# Fitting a helical minibinder to slr1840

How can a helix cover greasy side chains while also satisfying the charges and backbone groups beside them? This site on slr1840, an uncharacterized protein from Synechocystis sp., poses that problem: its loops and strands place proline, valine and aromatic residues among acidic and basic ones.

Target sequence: MRQILIAPDSFKGTLSAGEVCQIALDVLAPEFDCVAHPLADGGEGTLEAIANNLDGQWQTVRVQGPLPDQTVDACYLWLPQEETAVIEMARASGLPLVPVGEHNPEIATSYGTGELITHAARRGAKQIQLAIGGSATNDAGLGLLMALGWQFLDSQGQSVGWGGQALGKVAEIIPPVLNAFPQVTVLCDVTNPFYGANGAAQVYAPQKGADPAMVQRLDQGLRHFARVVREFDGFEINFPRAGAAGGMGGGVAWALETKIESGFTAIAKLTQLEQAMAGCDLVITGEGCFDHQSPQGKVVGGVLELAKKINKPAIIVAGQCQLSQTVLPNVLKIFSLVGPDMPLEKALQHPQTALKKRLVQVKQYLIQSQN

Starting minibinder, 109 residues: SDEVEELAFQIQYLAKIIFYIANYLKKRGDKDAADKLRELAPRIHDLAEKFEETGNPEYLKQVAELVEEVAELIDEILEMAEKTGDPWLAKMAEELAEFIEELAERLEK

In silico complex, binder last:
């Protein structure tokens, strides 16, 4: 074999995609020509995966955090050759920034994410890739838009303030003075609409700290905001994927003319995954997936679909994997980190050791099958 | 291509600005200018969508024609804003004029 592309997702909670690549290089590179291509799906680790593949400049900005009295130093990736900024909402407005006992989507604001967008636009970005996973908010991007100069006023002409609690108070929308603006693409894989039984509040607000009464108030606020937007400029905000990140998908589509793309697709295009894969004889991909009930991740699925499209064989290394080789004819073999010699608890405690052990087995398999 | 998508976005965003000015004028009771802009904005937006979907530069020629009609209205809108002392309208019209000029330069290239 001439060259192996190593294109994994992170093993979330244990190993970054870059760490997975490095362990694979250490095990396989003496015998095989390996190329690292760490990936992400628009969630945790997205900026790091892109930075491992492209020349970028980290930009650190002090911005508003999710809580009103909180500031954070948030970073984004500036890609000058691509004239593109890659921003993770969670670094400014993410749930991990909030202590568990203080999770409250009625209060949490997306304002800091808007400040990152402003900074990137002033930096000269013509395009912004906005990853919106892991948000603490249910404010429909209200805070983000306020940071961009939008005013949202109640019936008394006063600012509605921040958070999901503000949505139901909106009576008047005053856009800022608008000018040329970078194209913002939202990286999103959920299909939830803005409001309703499958909407942002009903499905996602509980994990952000909402009790049932708060979920109902947040959903009603989203419905009210949707009505106000329709009255303002006729935009129908309750469409598939609009509910992503507490309604951020809908809010920025309305205000900024954003597109919504799959996180994997956007990252694969930006990092030129297809070109890298076309230059290799074999692809090794993988993900953590230590929960027995988890479906196949979007990175692994996307890599396998591409590999099938361009007729490349693949090997999967995962924490646990429920895929059958007969369903995926271009998959040569599947290696699970968890097994009789590596129980789940041991694999979680020693993920580097578990991964290395399976990669040695991959190496042995490849040597034995080499023609 | 990325260039097709980015240009289409800029035209769509321009159409949004035009629409917001039209809505503002309608609320003020400046019905004639508002009606003209409300007719033009969605046509510009639709042409940009067709350009993005097809890559066909003929849609850009049609955009340029409609944008020319908007440009003719900008001087009237600026005069109206000065006469009535309306700084928001004046600033929006000035930003629209600059945006149109930048877009026109790109369309020539």
């Amino acid at each position: 074999m001439r060259q192996i592309l190593i294109a994994p997702d992170s093993f979330k909670g244990t190993l970054s995609a870059g760490e997975v690549c490095q362990i694979a290089l250490d095990v396989l590179a003496p015998e095989f020509d390996c190329v690292a291509h760490p990936l992400a799906d628009g969630g945790e680790g997205t900026l790091e995966a892109i930075a491992n593949n492209l020349d970028g400049q980290w930009q650190t900005v002090r911005v508003q955090g999710p809580l009103p009295d909180q500031t954070v130093d948030a970073c984004y990736l500036w890609l000058p050759q691509e004239e593109t900024a890659v921003i993770e909402m969670a670094r400014a407005s993410g749930l991990p920034l909030v202590p568990v006992g203080e999770h409250n989507p009625e209060i949490a604001t997306s304002y800091g994410t808007g400040e990152l967008i402003t900074h990137a636009a002033r930096r000269g970005a013509k395009q912004i890739q906005l990853a919106i996973g892991g948000s603490a908010t249910n404010d429909a991007g209200l805070g983000l838009l306020m940071a961009l100069g939008w005013q949202f006023l109640d019936s008394q002409g006063q600012s509605v303030g921040w958070g999901g609690q503000a949505l139901g108070k909106v009576a008047e929308i005053i856009p800022p003075v608008l000018n040329a603006f970078p194209q913002v693409t939202v990286l999103c894989d959920v299909t939830n609409p803005f409001y309703g039984a499958n909407g942002a509040a009903q499905v996602y607000a509980p994990q952000k700290g909402a009790d049932p009464a708060m979920v109902q108030r947040l959903d009603q606020g989203l419905r009210h905001f949707a009505r106000v937007v329709r009255e303002f400029d006729g935009f129908e905000i309750n469409f598939p994927r609009a509910g992503a990140a507490g309604g951020m998908g809908g809010g920025v589509a309305w205000a900024l003319e954003t597109k919504i793309e799959s996180g994997f697709t956007a990252i694969a295009k930006l990092t030129q995954l297809e070109q890298a894969m076309a230059g290799c004889d074999l692809v090794i991909t993988g993900e953590g997936c230590f929960d027995h009930q988890s479906p196949q991740g979007k990175v692994v699925g996307g890599v396998l679909e591409l590999a099938k499209k361009i007729n490349k064989p693949a090997i999967i290394v995962a924490g646990q994997c429920q895929l059958s080789q007969t369903v995926l004819p271009n998959v040569l073999k599947i290696f699970s980190l968890v097994g009789p010699d590596m129980p789940l608890e041991k694999a979680l405690q020693h993920p580097q050791t578990a991964l290395k052990k399976r990669l040695v087995q991959v190496k042995q398999y490849l040597i034995q099958s080499q023609n | 291509s990325d260039e097709v998508e980015e240009l289409a976005f800029q035209i769509q965003y321009l159409a949004k600005i035009i629409f917001y000015i039209a809505n503002y004028l309608k609320k003020r009771g400046d019905k004639d200018a508002a009606d003209k802009l409300r007719e033009l904005a969605p046509r510009i937006h639709d042409l940009a969508e067709k350009f993005e979907e097809t890559g066909n530069p003929e849609y850009l020629k049609q955009v340029a024609e409609l944008v020319e009609e908007v440009a003719e209205l900008i001087d009237e809108i600026l005069e109206m804003a000065e006469k009535t002392g309306d700084p928001w309208l004046a600033k929006m019209a000035e930003e629209l004029a600059e945006f149109i000029e930048e877009l026109a330069e790109r369309l020539e290239k």

All structures and outcomes here are computed predictions, and none has been checked by experiment. Each trial makes one or two replacements in the parent, meaning the best design so far, and is compared with it.

## Helices 1 and 2

Binder Tyr13, in helix 1, rests against target Phe181. If the parent acquired Y13D, which way would predicted binding move?

Sharply downward, most likely, so Tyr13 stays. No reliable bound arrangement emerges. A short, charged aspartate is probably a poor substitute for a ring on a nonpolar surface.

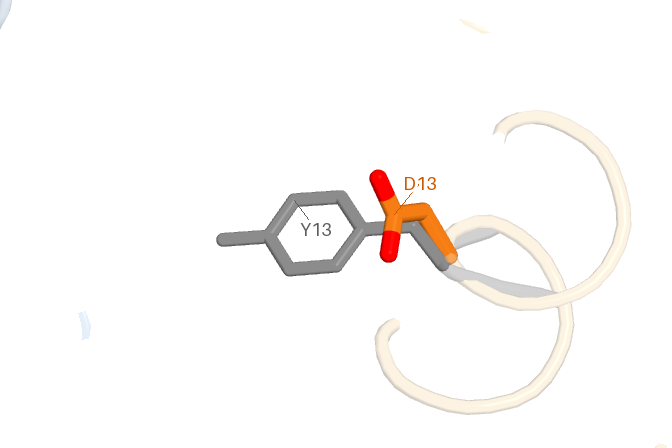
Y13D, with the old binder laid onto the new pose, the old side chain gray and the new orange; target residues, blue in close-ups, are too distant to appear. These views use one predicted model apiece and draw its polar contacts as dashes; the description keeps to bonds found in a majority of the models.

Binder Lys27, farther along helix 1, has no lasting contact with the target. Does K27Q impair predicted binding?

Yes, severely, and the parent is kept. The variant cannot be placed on the target with confidence, a result the parent's contacts do not explain.

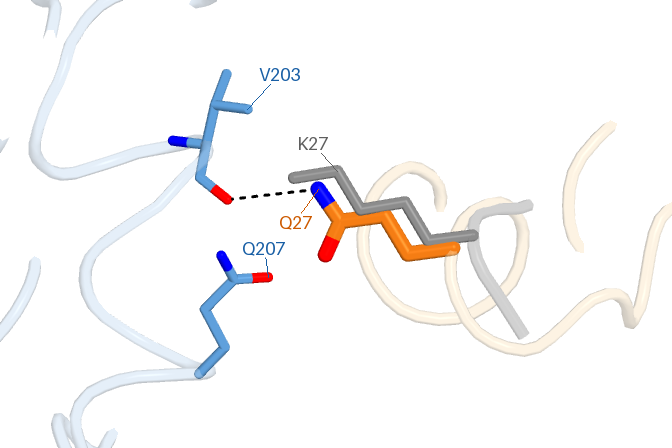
K27Q, with the old binder laid onto the new pose and target Val203 and Gln207 drawn.

Binder Glu52, in helix 2, forms a salt bridge with target Lys259. Would the E52W variant be expected to lose grip?

Yes, its modelled grip loosens, so Glu52 stays. Tryptophan lies against Lys259 but cannot balance its charge. That loss may outweigh gains elsewhere, including a salt bridge from binder Lys27 to target Glu172.

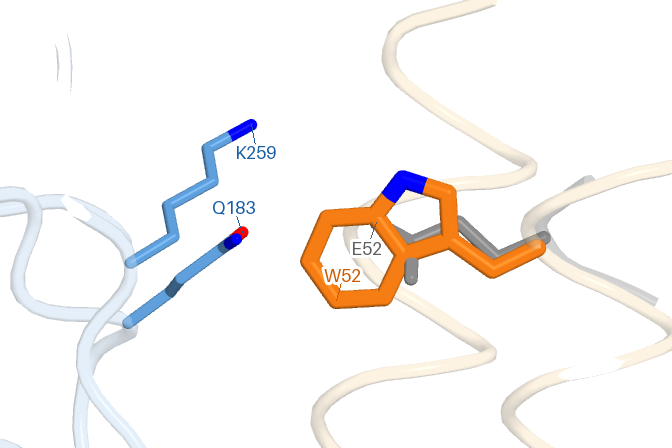
E52W beside target Gln183 and Lys259.

## Helix 4

Binder Trp88 only grazes target Pro175. Supposing the parent took on W88K, where would predicted binding go?

Strongly upward, most likely, and this variant becomes the parent. Lys88 forms a salt bridge with target Glu172, and the binder shifts. Its Tyr13 moves from target Phe181 to Trp150, its Phe9 meets target Leu256, and its Gln12 meets target Glu257, while its Gln10 loses a hydrogen bond to the target backbone. A charge pair probably serves better here than an underused ring, though the shift may contribute too.

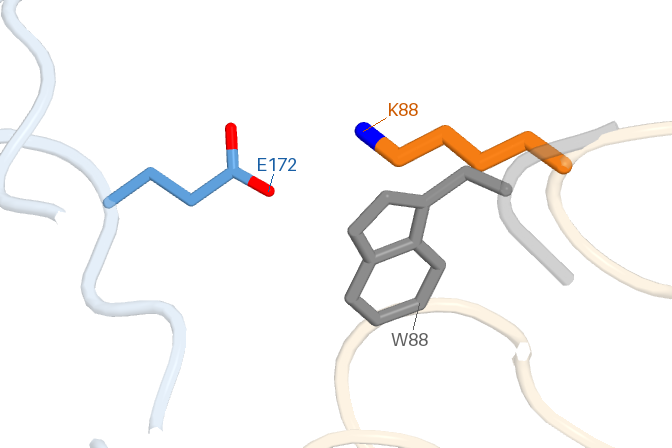
W88K and target Glu172, with the old binder laid onto the new pose.

Binder Phe99 now leans on target Val177. Does F99V impair binding in the model?

Yes, predicted binding suffers greatly, and Phe99 is retained. No dependable complex is found. Valine is also nonpolar, but may be too short to reach the target loop.

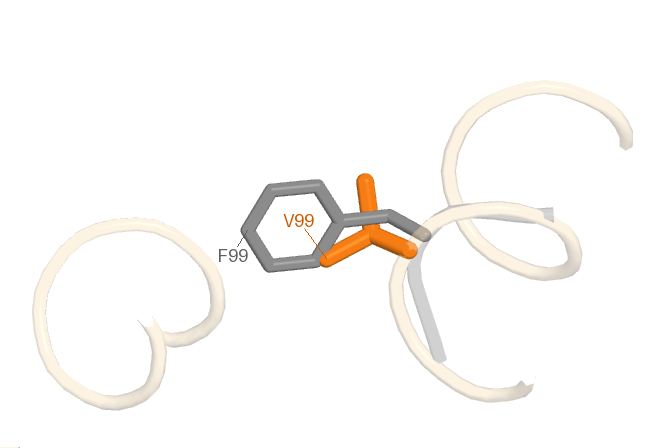
F99V, with the old binder laid onto the new pose and no target residue near enough to draw.

## Helices 1 and 2 along the target's polar groups

In helix 1, binder Gln12 touches target Glu257, and binder Asn23 hydrogen-bonds to the backbone of target Phe232. If Q12N/N23F were made, would its predicted grip slip?

Yes, it is expected to loosen greatly, so neither replacement is kept. The binder's placement becomes uncertain. Asparagine has less reach than glutamine, and a phenylalanine side chain cannot make the hydrogen bond; either could be responsible.

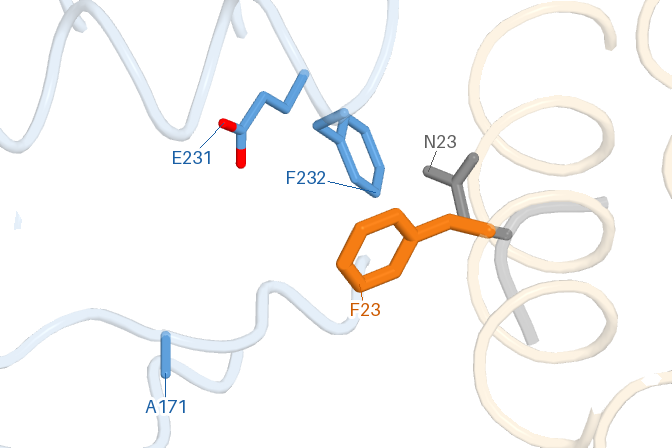
N23F with target Ala171, Glu231 and Phe232.

Binder Phe9 contacts target Phe181, Leu256 and Glu257, and binder Gln12 also touches Glu257. Were the parent to acquire F9I/Q12R, in which direction would computed binding move?

Upward, most likely, and both replacements enter the parent. Ile9 settles against target Gln183, while Arg12 makes a salt bridge with Glu257 and a hydrogen bond to its backbone. Binder Glu5 gains a hydrogen bond to Gln183, although binder Glu52 loses its salt bridge. Arginine seems well matched to its acidic neighbour, but the credit cannot be divided between the two replacements.

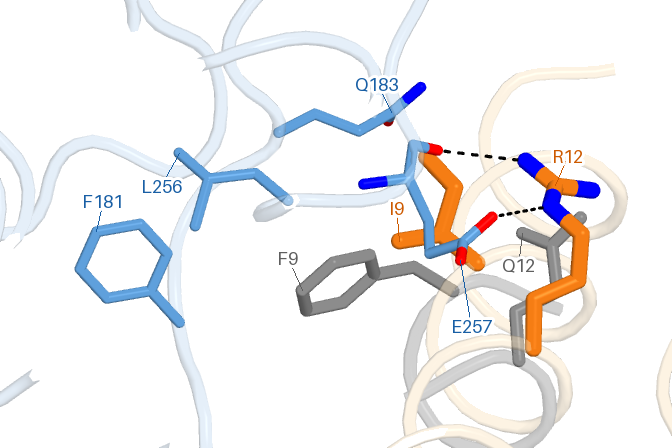
F9I/Q12R among target Phe181, Gln183, Leu256 and Glu257.

In helix 1, binder Glu5 hydrogen-bonds to target Gln183 and pairs with target Lys259, while binder Ile17 touches target Val177. Does E5W/I17V impair predicted binding?

No; it is left about as it was, and the parent stands. Trp5 lies against target Gln127 and Gln183, and Val17 still reaches Val177. Binder Glu52 regains its salt bridge with Lys259, which, with the new packing, may offset the lost polar contacts.

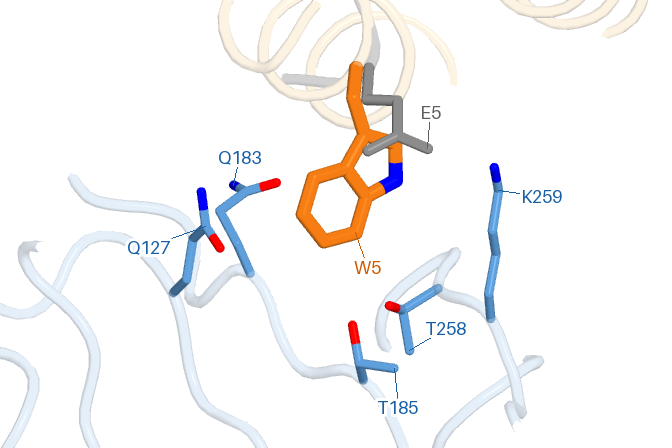
E5W with target Gln127, Gln183, Thr185, Thr258 and Lys259.

Binder Glu6 in helix 1 brushes target Gln183, and binder His45 in helix 2 hydrogen-bonds to target Glu257. Would an E6Q/H45Y variant lose grip in the model?

No, its predicted grip stays about the same, and the pair is not adopted. Gln6 remains peripheral, while Tyr45 keeps the hydrogen bond and rests against Glu257. The new residues apparently do much the same jobs as the old.

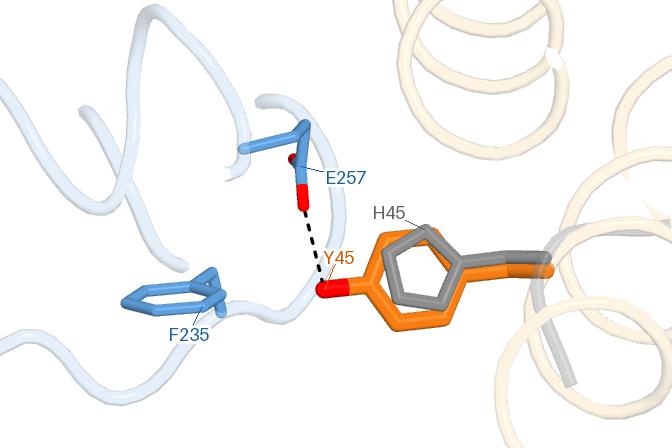
H45Y beside target Phe235 and Glu257.

## The target's proline-rich loop and its surroundings

Binder Ile17 sits against target Val177. If the parent picked up I17T, which way would modelled binding go?

Downward, most likely, so the parent is unchanged. Thr17 holds no steady contact, and binder Phe99 also loses Val177, though binder Glu6 gains a hydrogen bond to target Gln127. A smaller, more polar side chain probably covers this greasy loop poorly.

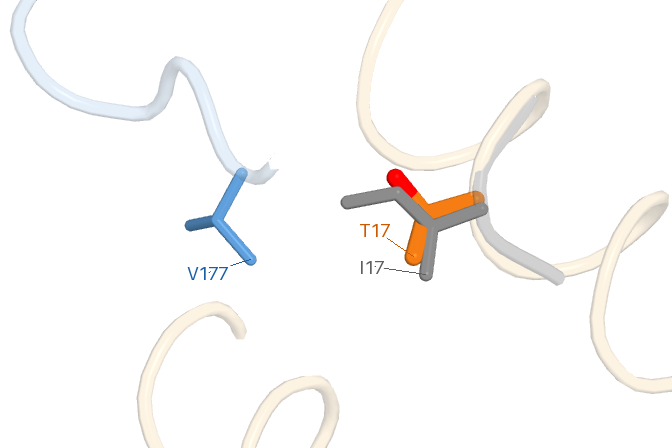
I17T with target Val177.

While binder Ile17 touches target Val177, binder Met92 in helix 4 now has no consistent partner on the target. Does I17L/M92F impair predicted binding?

No, it improves slightly, and the pair is carried forward. Leu17 spans target Pro175 and Val177, Phe92 reaches Val177, and binder Phe99 adds a contact with target Leu178. Fuller nonpolar coverage is a plausible reason, though neither replacement is tried alone.

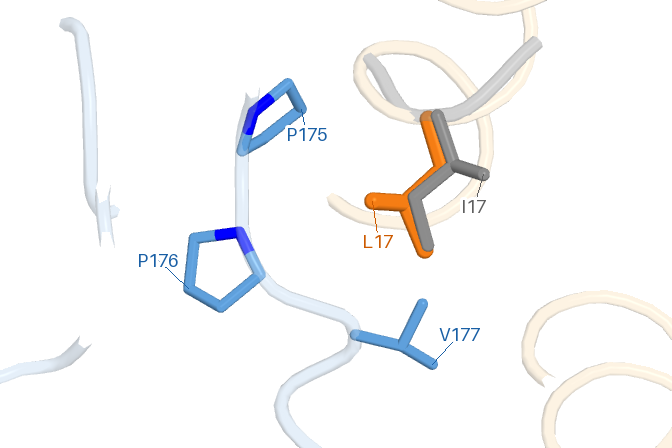
I17L with target Pro175, Pro176 and Val177.

Binder Tyr20 in helix 1 nestles among target Ile173, Ile174, Pro175 and Phe232, and binder Glu95 in helix 4 touches target Val177. If Y20E/E95W were made, would it be expected to lose its hold?

Yes, its predicted hold weakens greatly, and the parent remains. No trustworthy bound structure results. Putting a charge in a nonpolar niche is a likely cost, but the bulky tryptophan could also interfere.

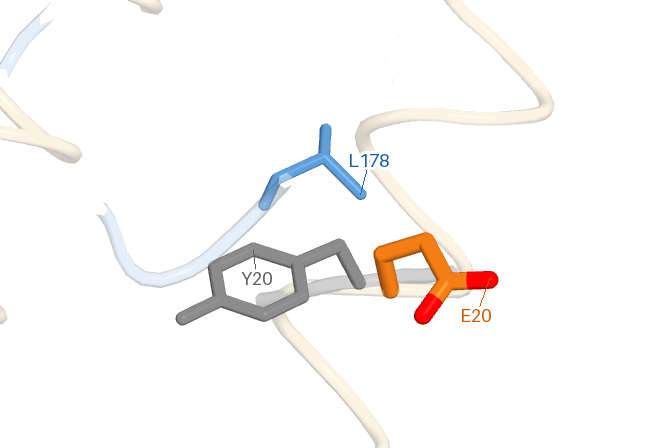
Y20E and target Leu178, with the old binder laid onto the new pose.

Late in helix 1, binder Tyr24 skims target Glu172, and binder Lys27 skims target Ala171 and Glu172. With Y24D/K27Y in the parent, where would predicted binding head?

Steeply downward, most likely, so both are set aside. The model finds no convincing placement. Such faint contacts explain little, although adding an acid and removing a base near Glu172 may cause repulsion.

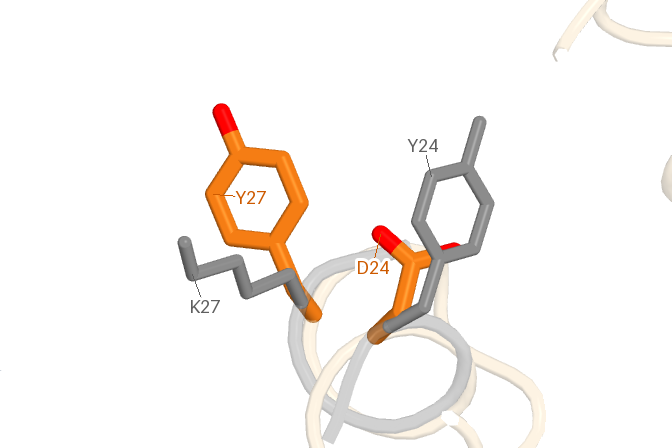
Y24D/K27Y, with the old binder laid onto the new pose and no target residue close enough to show.

Binder Lys16 in helix 1 lies against target Trp150, Phe232 and Ala255, forms salt bridges with Asp233 and Glu257, and hydrogen-bonds to the Trp254 backbone. Binder Phe92 touches target Val177. Does K16R/F92M impair computed binding?

Yes, by a large margin, and the parent is retained. Arg16 keeps several of these partners but loses Glu257, and Met92 makes no steady contact. Binder Glu5 and Ile9 lose contacts with target Gln183, and binder Arg12 loses its backbone hydrogen bond. Arginine's broader head may fit poorly and unsettle helix 1, but its effect is not separated from that of F92M.

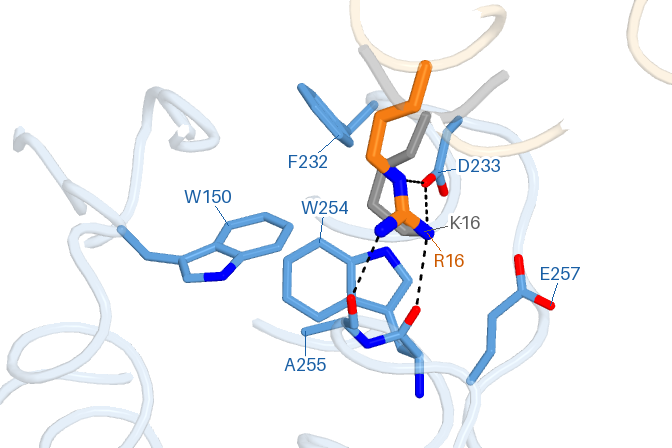
K16R among target Trp150, Phe232, Asp233, Trp254, Ala255 and Glu257.

## The whole interface

The best design carries F9I/Q12R/I17L/W88K/M92F. It is predicted to bind far better than the start, and its interface is modelled with confidence.

Final sequence: SDEVEELAIQIRYLAKLIFYIANYLKKRGDKDAADKLRELAPRIHDLAEKFEETGNPEYLKQVAELVEEVAELIDEILEMAEKTGDPKLAKFAEELAEFIEELAERLEK

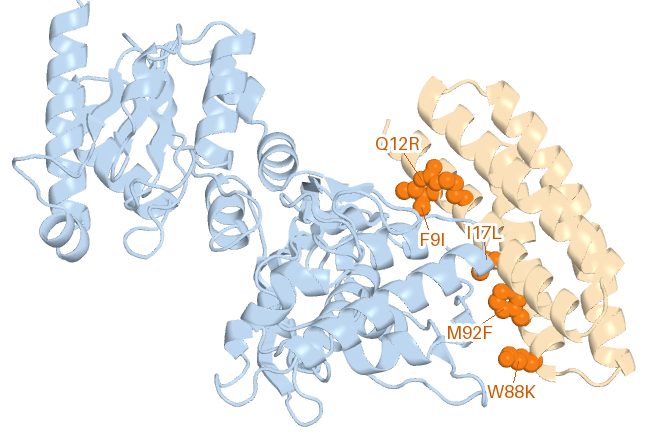
The final complex, with the target pale blue, the binder pale orange and side chains that differ from the start as orange spheres.

The predictions favor nonpolar cover from helices 1 and 4. Binder Tyr13 lays a ring on target Trp150 and Leu178, and binder Tyr20 lays another on target Pro175 and Phe232. Around target Val177, they favor an aliphatic residue at binder position 17 and a ring at 99, with a slight gain from Leu17 and Phe92 together.

They also favor complementary charges: binder Lys88 for target Glu172, binder Lys16 between target Asp233 and Glu257, binder Arg12 (tried only with Ile9) for Glu257, and an acid near target Lys259. Binder positions 5, 6 and 45 appear tolerant of the replacements tried.

By the same predictions, it is best to avoid acids in place of the interface tyrosines, a polar residue at binder position 17, a short one at 99 and a bulky ring at 52. Binder Asn23 and Lys27 are also safer left alone, even though Lys27 hardly contacts the target.